# Side-chain replacements in a minibinder against a DUF7684 protein

A tryptophan on a strand of the target is the most distinctive residue of this site, which also takes in an aspartate-rich helix and several loops bearing aromatic side chains. The target was a DUF7684 domain-containing protein from Pseudomonadota, possibly a single domain of it, and the binder was a helical minibinder of 74 residues. All structures and binding outcomes were computed rather than measured, and may be mistaken.

Target sequence: MSDVPVYLHLPGGSTPPDLGGPSPFRAVVMVEQIVPLEWQMAVSDWLVRSGCLSMMAWGRDCGYWDDSVDLASLRILGYGEIPDDQLVMTSWHEHESLSDVFSFSKRHAFHSEVELQRTLLVHIADRSQEPYMLRTYAEA

Starting binder sequence: NKLKSAFKKLFYNKILNQGIAKGKSEEEVEELYEEKVDEIFSEDAFEKFKDEDGEYDLDKILLKRNSVVREIFQ

A model of the two together, with the target as the first chain:
Amino acid sequence: MSDVPVYLHLPGGSTPPDLGGPSPFRAVVMVEQIVPLEWQMAVSDWLVRSGCLSMMAWGRDCGYWDDSVDLASLRILGYGEIPDDQLVMTSWHEHESLSDVFSFSKRHAFHSEVELQRTLLVHIADRSQEPYMLRTYAEA
Amino acid sequence: NKLKSAFKKLFYNKILNQGIAKGKSEEEVEELYEEKVDEIFSEDAFEKFKDEDGEYDLDKILLKRNSVVREIFQ
């Protein structure tokens, strides 16, 4: 049971939950809504402050979400030299299936300095799809 | 220059991570990095990120880096 992800339904505009302090994890951010820039920035800050070290952006405007997390890491970790164990690795997955991005998360979204034992599936959408998302992740 | 060195590291790591997502080998990633690194980080290019007060616009550097990475992987 070492690689069971946590699914989080995060409708646009909602307040992200407290994850109980910074501990390293990977996140797949699945964007199915257009959201205000200020909220996108707040979610990006939340990811970095919560300990995200690998973020895979998929879906609507995923390139902008990729940029947003990069910028958040600089704002939060500093504009100078960032220690290797604090580097936030991001990628965007335009034109890929959900199964493809989940496969990448399982097989390639490692961090060179930190073992990432937790995976968070952040679903930015009007409606929750937890059974579908967890099944798709398991089968990927 | 510590700042330039830090951003070069961020640039390499971005190419590596996106390159792995696109099935590139480590050799291909290094080649892509070497082809583009001076576009941002040569002395002439990097100096363009200074404002009139001599301070670097760090967001502009990162956004340029991301633009170049997108050009590589478009």
């Amino acid at each position: 049971m070492s690689d069971v992800p946590v699914y989080l339904h995060l409708p646009g505009g909602s307040t992200p939950p407290d994850l109980g302090g910074p501990s390293p994890f990977r996140a797949v951010v699945m964007v199915e809504q257009i959201v205000p820039l200020e909220w996108q920035m707040a979610v990006s800050d939340w990811l970095v402050r919560s300990g995200c070290l690998s973020m895979m952006a998929w879906g609507r405007d995923c390139g902008y979400w990729d940029d947003s997390v990069d910028l958040a890491s600089l704002r939060i970790l500093g504009y100078g030299e960032i220690p290797d164990d604090q580097l936030v690795m991001t990628s965007w997955h335009e034109h890929e299936s959900l199964s493809d991005v989940f496969s990448f998360s399982k097989r390639h979204a490692f961090h060179s300095e930190v073992e990432l034992q937790r995976t968070l599936l952040v679903h930015i959408a009007d409606r929750s799809q937890e059974p579908y998302m967890l099944r798709t992740y398991a089968e990927a | 220059n510590k700042l330039k060195s830090a951003f070069k590291k961020l640039f390499y790591n971005k190419i590596l991570n996106q390159g792995i997502a696109k099935g590139k080998s480590e050799e291909e990633v290094e080649e892509l990095y070497e082809e583009k690194v001076d576009e941002i980080f040569s002395e002439d290019a990097f100096e363009k990120f200074k404002d009139e007060d001599g301070e670097y616009d760090l967001d502009k550097i990162l956004l340029k880096r991301n633009s170049v990475v997108r050009e590589i992987f478009q």

The starting binder met the target through helices 1 and 4. Helix 1 ran from the target's G80 loop, past strand residues M89 to W92, to F104 and H108. Helix 4 lay along the target helix carrying D67, D70, L71 and L74, and also reached Y79 and W92. Each design made one replacement in the incumbent, the best binder up to that point, and was compared with it.

## The central strand and its surroundings

The first design carried Q18->V in helix 1, where the glutamine had rested against target S91 and W92 and hydrogen-bonded to the W92 backbone. The modelled interaction got stronger, and this design became the incumbent. Valine gave up the hydrogen bond but kept both packing partners. Binder K14 gained a hydrogen bond to the target's T90 backbone and binder L63 reached D67, while binder I20 left F104. A compact nonpolar group may have let the helix settle more comfortably against the strand.

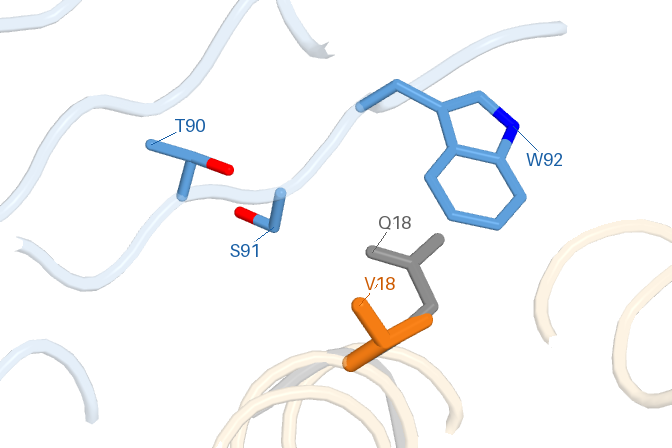
Q18->V beside target T90, S91 and W92, with the old side chain in gray, the new one in orange and target residues in blue. Throughout, dashed lines are the polar contacts of just the one model drawn; the text follows the consensus of the predictions, so the two can differ.

L10->T replaced a helix 1 leucine that had only grazed target L87. The design was predicted to bind better, and the threonine was carried forward with V18. T10 made no lasting contact with the target, although binder L58 now touched L74. The direct contacts did not explain the gain, which may have come from a small shift in how the binder sat.

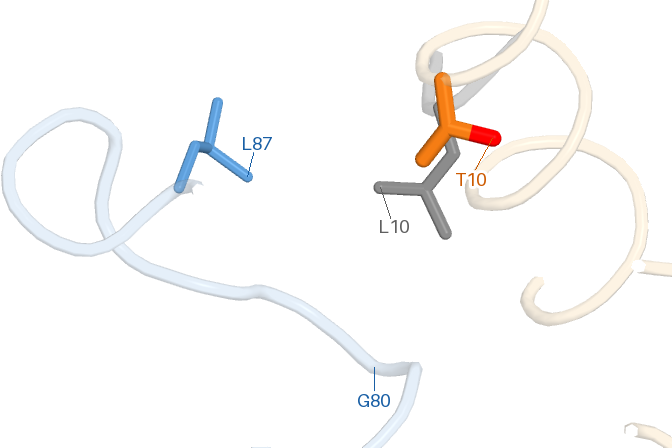
L10->T with target G80 and L87.

In helix 4, D59->E lengthened an acidic side chain that lay against target L71. Predicted binding was essentially unchanged, so D59 stayed. Glutamate touched the same leucine, and its extra methylene apparently found nothing more to engage.

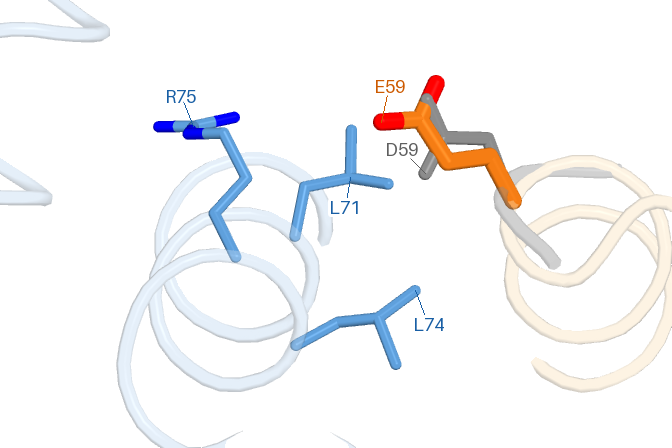
D59->E with target L71, L74 and R75.

## Around F104 and W92

Binder A21, in helix 1, sat against the ring of target F104 and was the site of A21->W. This replacement was predicted to be severely damaging and was dropped. The tryptophan touched S103, F104 and H108 and hydrogen-bonded to E96. However, binder N17 lost both its contact with M89 and its hydrogen bond to the T90 backbone, and binder I20 lost H108. The large ring probably propped the helix away from the strand, costing more than its own contacts returned.

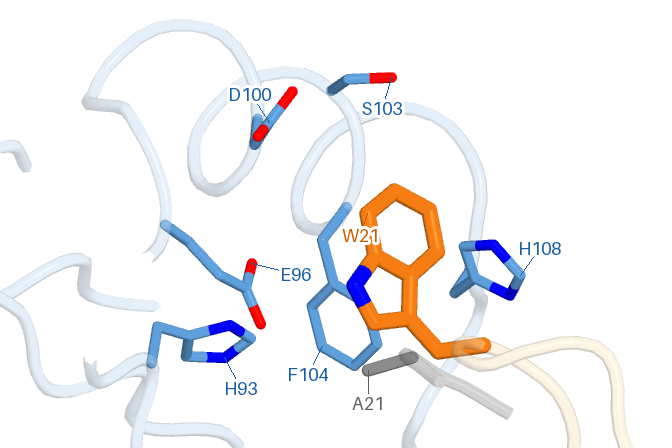
A21->W among target H93, E96, S103, F104 and H108.

V18->I added one carbon to the binder valine lying against target S91 and W92. The modelled interaction became much weaker, and valine was retained. Isoleucine touched the same residues, but binder N17 again parted from M89 and the T90 backbone. The space seemed to fit valine closely. The flexible original glutamine could presumably adapt to it, whereas a larger branched side chain may have displaced the helix.

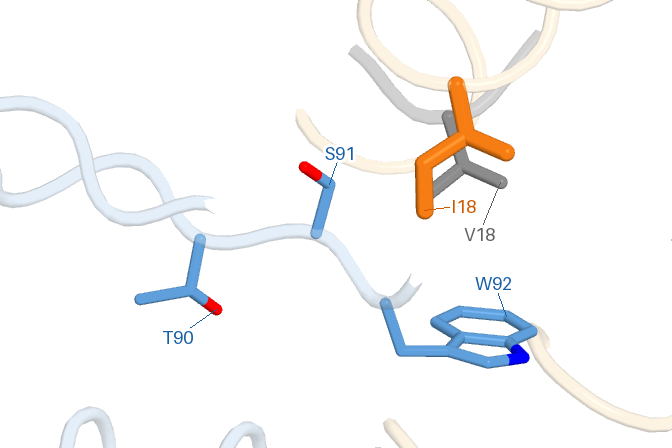
V18->I with target T90, S91 and W92.

With A21->L, the alanine facing target F104 was exchanged for an aliphatic side chain. The design was predicted to bind far worse than the incumbent and was set aside. Leucine contacted H93 as well as F104, and binder F7 and N13 picked up L74 and L87, respectively. Meanwhile binder K22 lost its salt bridge to E96, and in helix 4, L58 lost L74 and L63 lost L71. Such distant changes suggested that bulk at position 21 had shifted the whole binder.

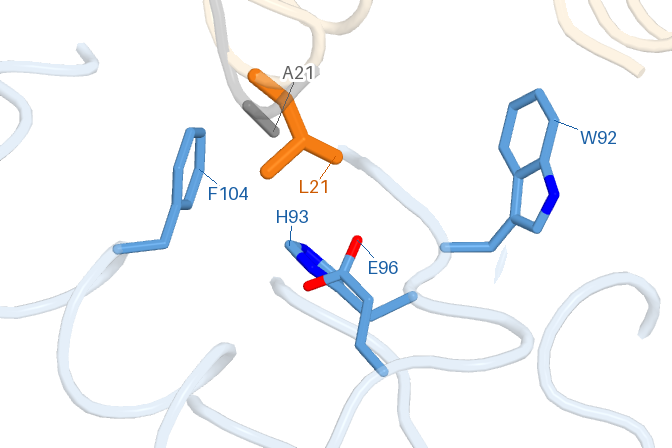
A21->L with target W92, H93, E96 and F104.

R70->Q removed a helix 4 arginine that formed a salt bridge with target D67 and leaned on W92. Predicted binding fell sharply, and the arginine was kept. The binder could not be placed on the target with any certainty, so no new contacts could be assigned. Glutamine is shorter and uncharged, and it plausibly could not replace a residue that both paired with an aspartate and covered an indole ring.

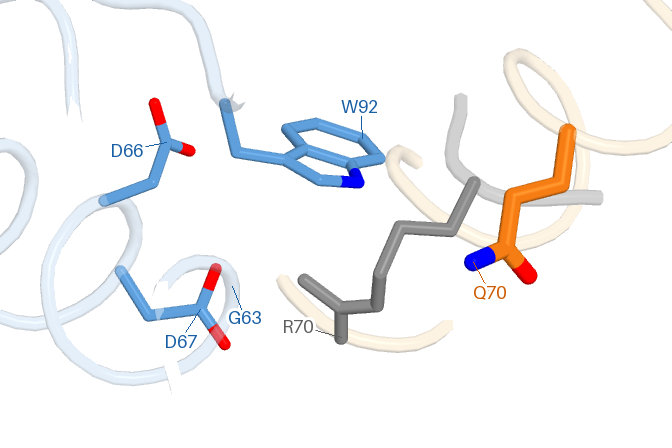
R70->Q with target G63, D66, D67 and W92.

## The Y79 loop and the flanking contacts

Near the start of helix 1, A6->F replaced an alanine that only brushed target Y79 and G80. The change was predicted to be advantageous, and F6 joined T10 and V18 in the incumbent. The phenyl ring settled against Y79 and I82, while the contact with target L74 passed from binder L58 to binder F7. The ring probably covered a hydrophobic patch on the loop that alanine had been too short to reach.

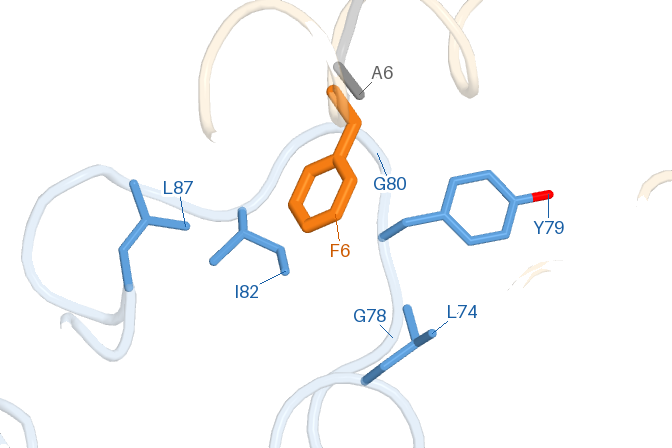
A6->F with target L74, Y79, G80, I82 and L87.

L58->Q put a polar side chain where a helix 4 leucine had touched target Y79. It was predicted to be tolerated, without a gain, and was not adopted. Glutamine kept the Y79 contact and hydrogen-bonded to the G80 backbone. Binder L3 moved from Y79 to G80, F6 exchanged Y79 for E81 and L87, and F7 lost L74. The gains and losses around the loop appeared to cancel.

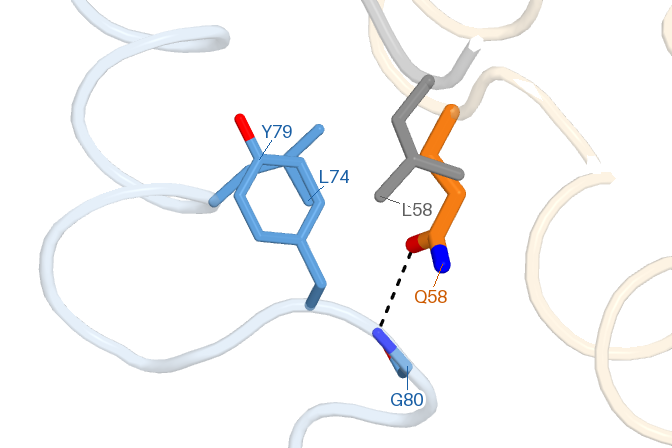
L58->Q with target L74, Y79 and G80.

The next replacement, I20->K, concerned a helix 1 isoleucine resting on target H108. The modelled interaction held roughly steady, and the incumbent stood. Lysine made only glancing contact with F104 and H108, which suggested that close packing at this position contributed little.

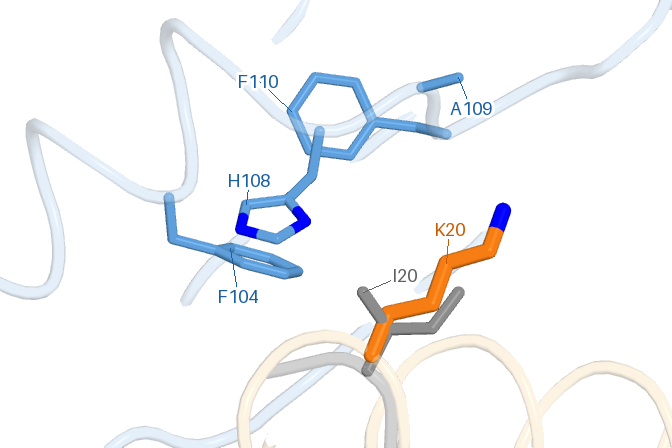
I20->K with target F104, H108, A109 and F110.

F6->R exchanged the binder ring lying against target Y79 and I82 for a charged side chain. The design was predicted to bind much worse, so F6 remained. Arginine formed a salt bridge with D84, hydrogen-bonded to the Y79 and I82 backbones, and touched Y79 and L87. Binder F7 moved from L74 to Y79, L58 regained L74, and R65 hydrogen-bonded to Y79. However, binder L3 lost Y79 and N17 lost its bond to the T90 backbone. The new polar contacts, which carry a cost in shedding water, apparently could not make up for the missing ring and the disturbed strand contact.

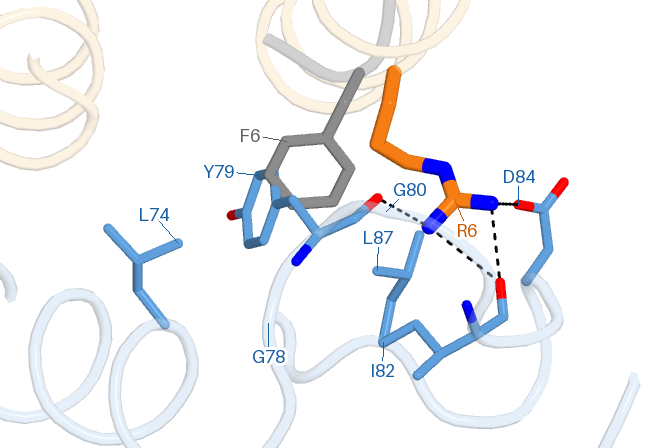
F6->R with target Y79, I82, D84 and L87.

Binder L62, in helix 4, lay across target D70, L71 and L74 and was altered by L62->M. The effect on predicted binding was neutral, and leucine stayed. Methionine kept the same partners, while binder F6 added G80 and L58 added L74. Either hydrophobic side chain seemed able to cover this face of the target helix.

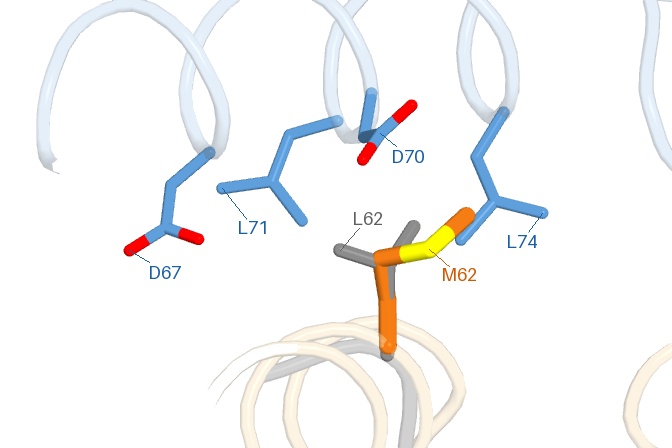
L62->M with target D67, D70, L71 and L74.

## Along helix 1

I15->L changed a binder residue that had no persistent contact with the target. The design was predicted to bind about as well as the incumbent and did not displace it. Leucine likewise stayed clear of the target, and the only addition was a contact between binder F6 and G80. This was unsurprising for an exchange of isomers outside the contact surface.

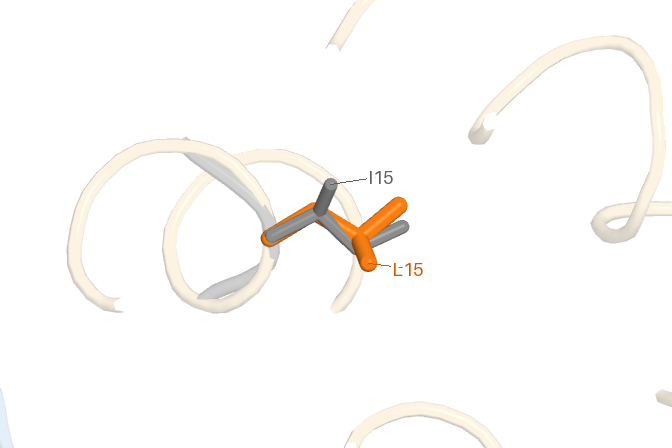
I15->L, with no target residue near enough to be drawn.

A21->S added a hydroxyl to the alanine facing target F104. This replacement was predicted to be tolerated but brought no advantage, and alanine was kept. Serine touched F104 and left the other contacts as they were. Taken with tryptophan and leucine, it suggested that size mattered more than polarity at position 21.

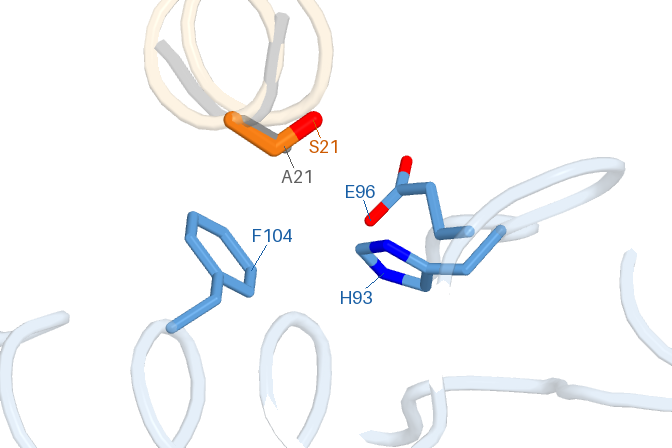
A21->S with target H93, E96 and F104.

Near the binder's N terminus, L3->Y replaced a leucine in contact with target Y79. The modelled interaction got weaker, and the tyrosine was not carried forward. It still touched Y79, and binder F6 gained G80, so the contacts offered no clear reason for the decline.

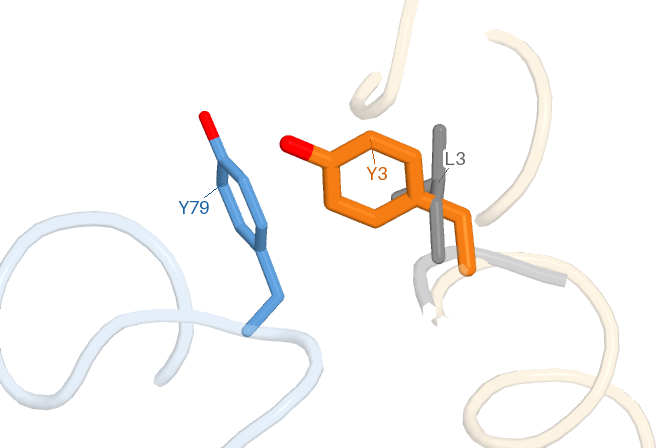
L3->Y beside target Y79.

L16->W enlarged the binder residue that rested against target F110. Much worse binding was predicted, and the incumbent was retained. Tryptophan found no stable partner on the target, and although binder F6 gained G80, N17 lost its hydrogen bond to the T90 backbone. The bulky ring may have unsettled the adjacent asparagine.

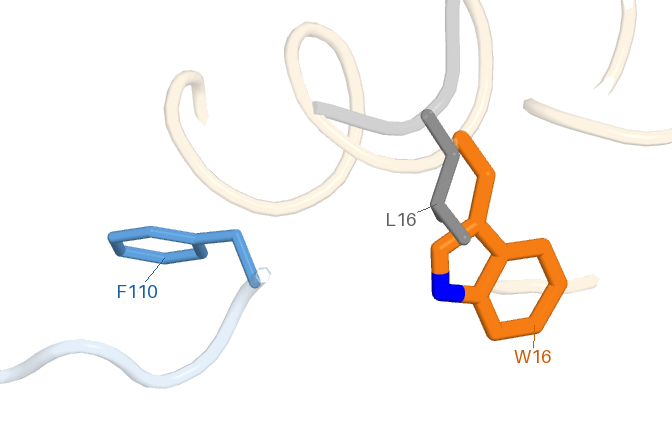
L16->W near target F110.

L16->N exchanged the same leucine, with its F110 contact, for a small polar residue. The modelled interaction was little changed, and L16 stayed. Asparagine also failed to hold F110, and binder F6 again gained G80, but this time N17 kept its bond to T90. The F110 contact therefore seemed dispensable, and the harm from tryptophan more likely came from its bulk.

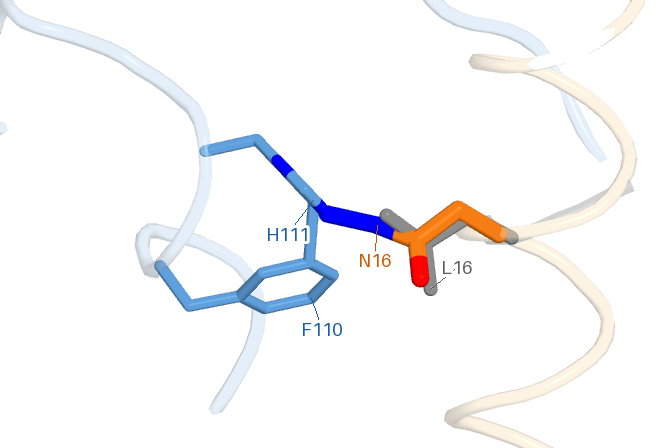
L16->N near target F110 and H111.

F6->M substituted a flexible hydrophobic chain for the binder ring against target Y79 and I82. The replacement was predicted to be strongly damaging and was rejected. Methionine touched Y79 but not I82, and binder L3 lost Y79, although L58 regained L74. Hydrophobicity alone appeared insufficient. Of the four residues seen at position 6, only phenylalanine packed against both loop residues, probably because of its broad, rigid ring.

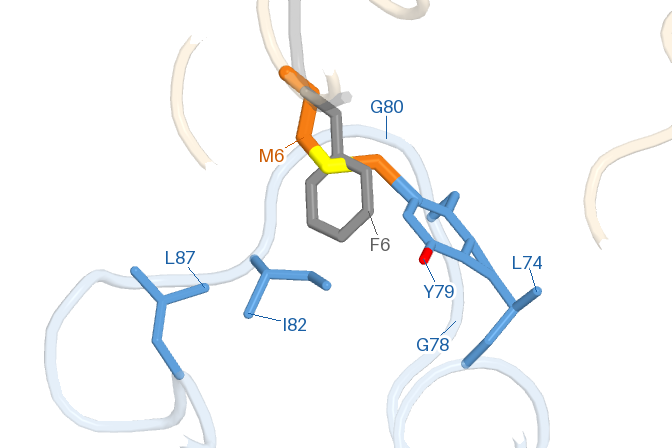
F6->M with target L74, Y79, G80, I82 and L87.

## The whole interface

The best design overall carried A6->F/L10->T/Q18->V. It was predicted to bind far better than the starting binder, and its interface was modelled with confidence.

Final binder sequence: NKLKSFFKKTFYNKILNVGIAKGKSEEEVEELYEEKVDEIFSEDAFEKFKDEDGEYDLDKILLKRNSVVREIFQ

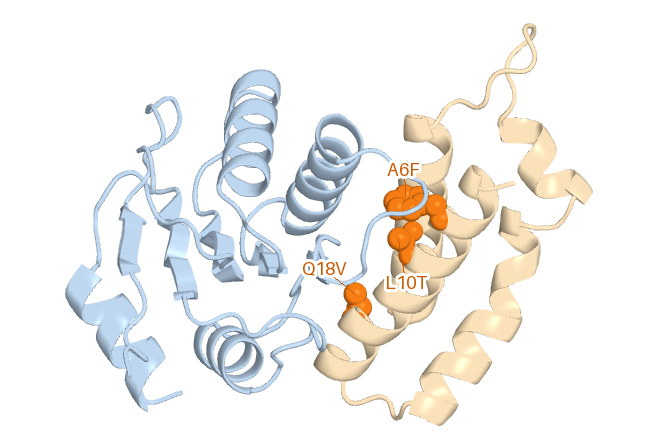
The final complex, with the target in pale blue, the binder in pale orange and the side chains that differ from the start as orange spheres.

## What the target wants from a binder

The predictions favored an aromatic ring at binder position 6, spanning target Y79 and I82, with leucine rather than tyrosine beside it at position 3. They preferred threonine to leucine at position 10, for reasons that remained unclear. Along the strand they favored close-fitting side chains: valine at 18 against S91 and W92, and alanine or serine at 21 against F104. The hydrogen bond from binder N17 to the T90 backbone appeared worth protecting, since every design recorded as losing it was predicted to bind much worse.

The target's acidic residues were met by basic ones. Binder R70, which paired with D67 and covered W92, was the one tested, and the predictions strongly favored it over glutamine. Binder K9 paired with D84, K14 with D66 and D70, K22 with E96, and R65 with D70, though none of these was varied. Leucine or methionine suited position 62 over L71 and L74, and positions 15, 16, 20, 58 and 59 each accepted an alternative without predicted benefit.

The models argued against extra bulk at positions 16, 18 and 21, and against trading the ring at position 6 for a flexible chain, whether charged or hydrophobic. Additional contacts at one residue were not favored when they came at the expense of the way helix 1 sat on the strand.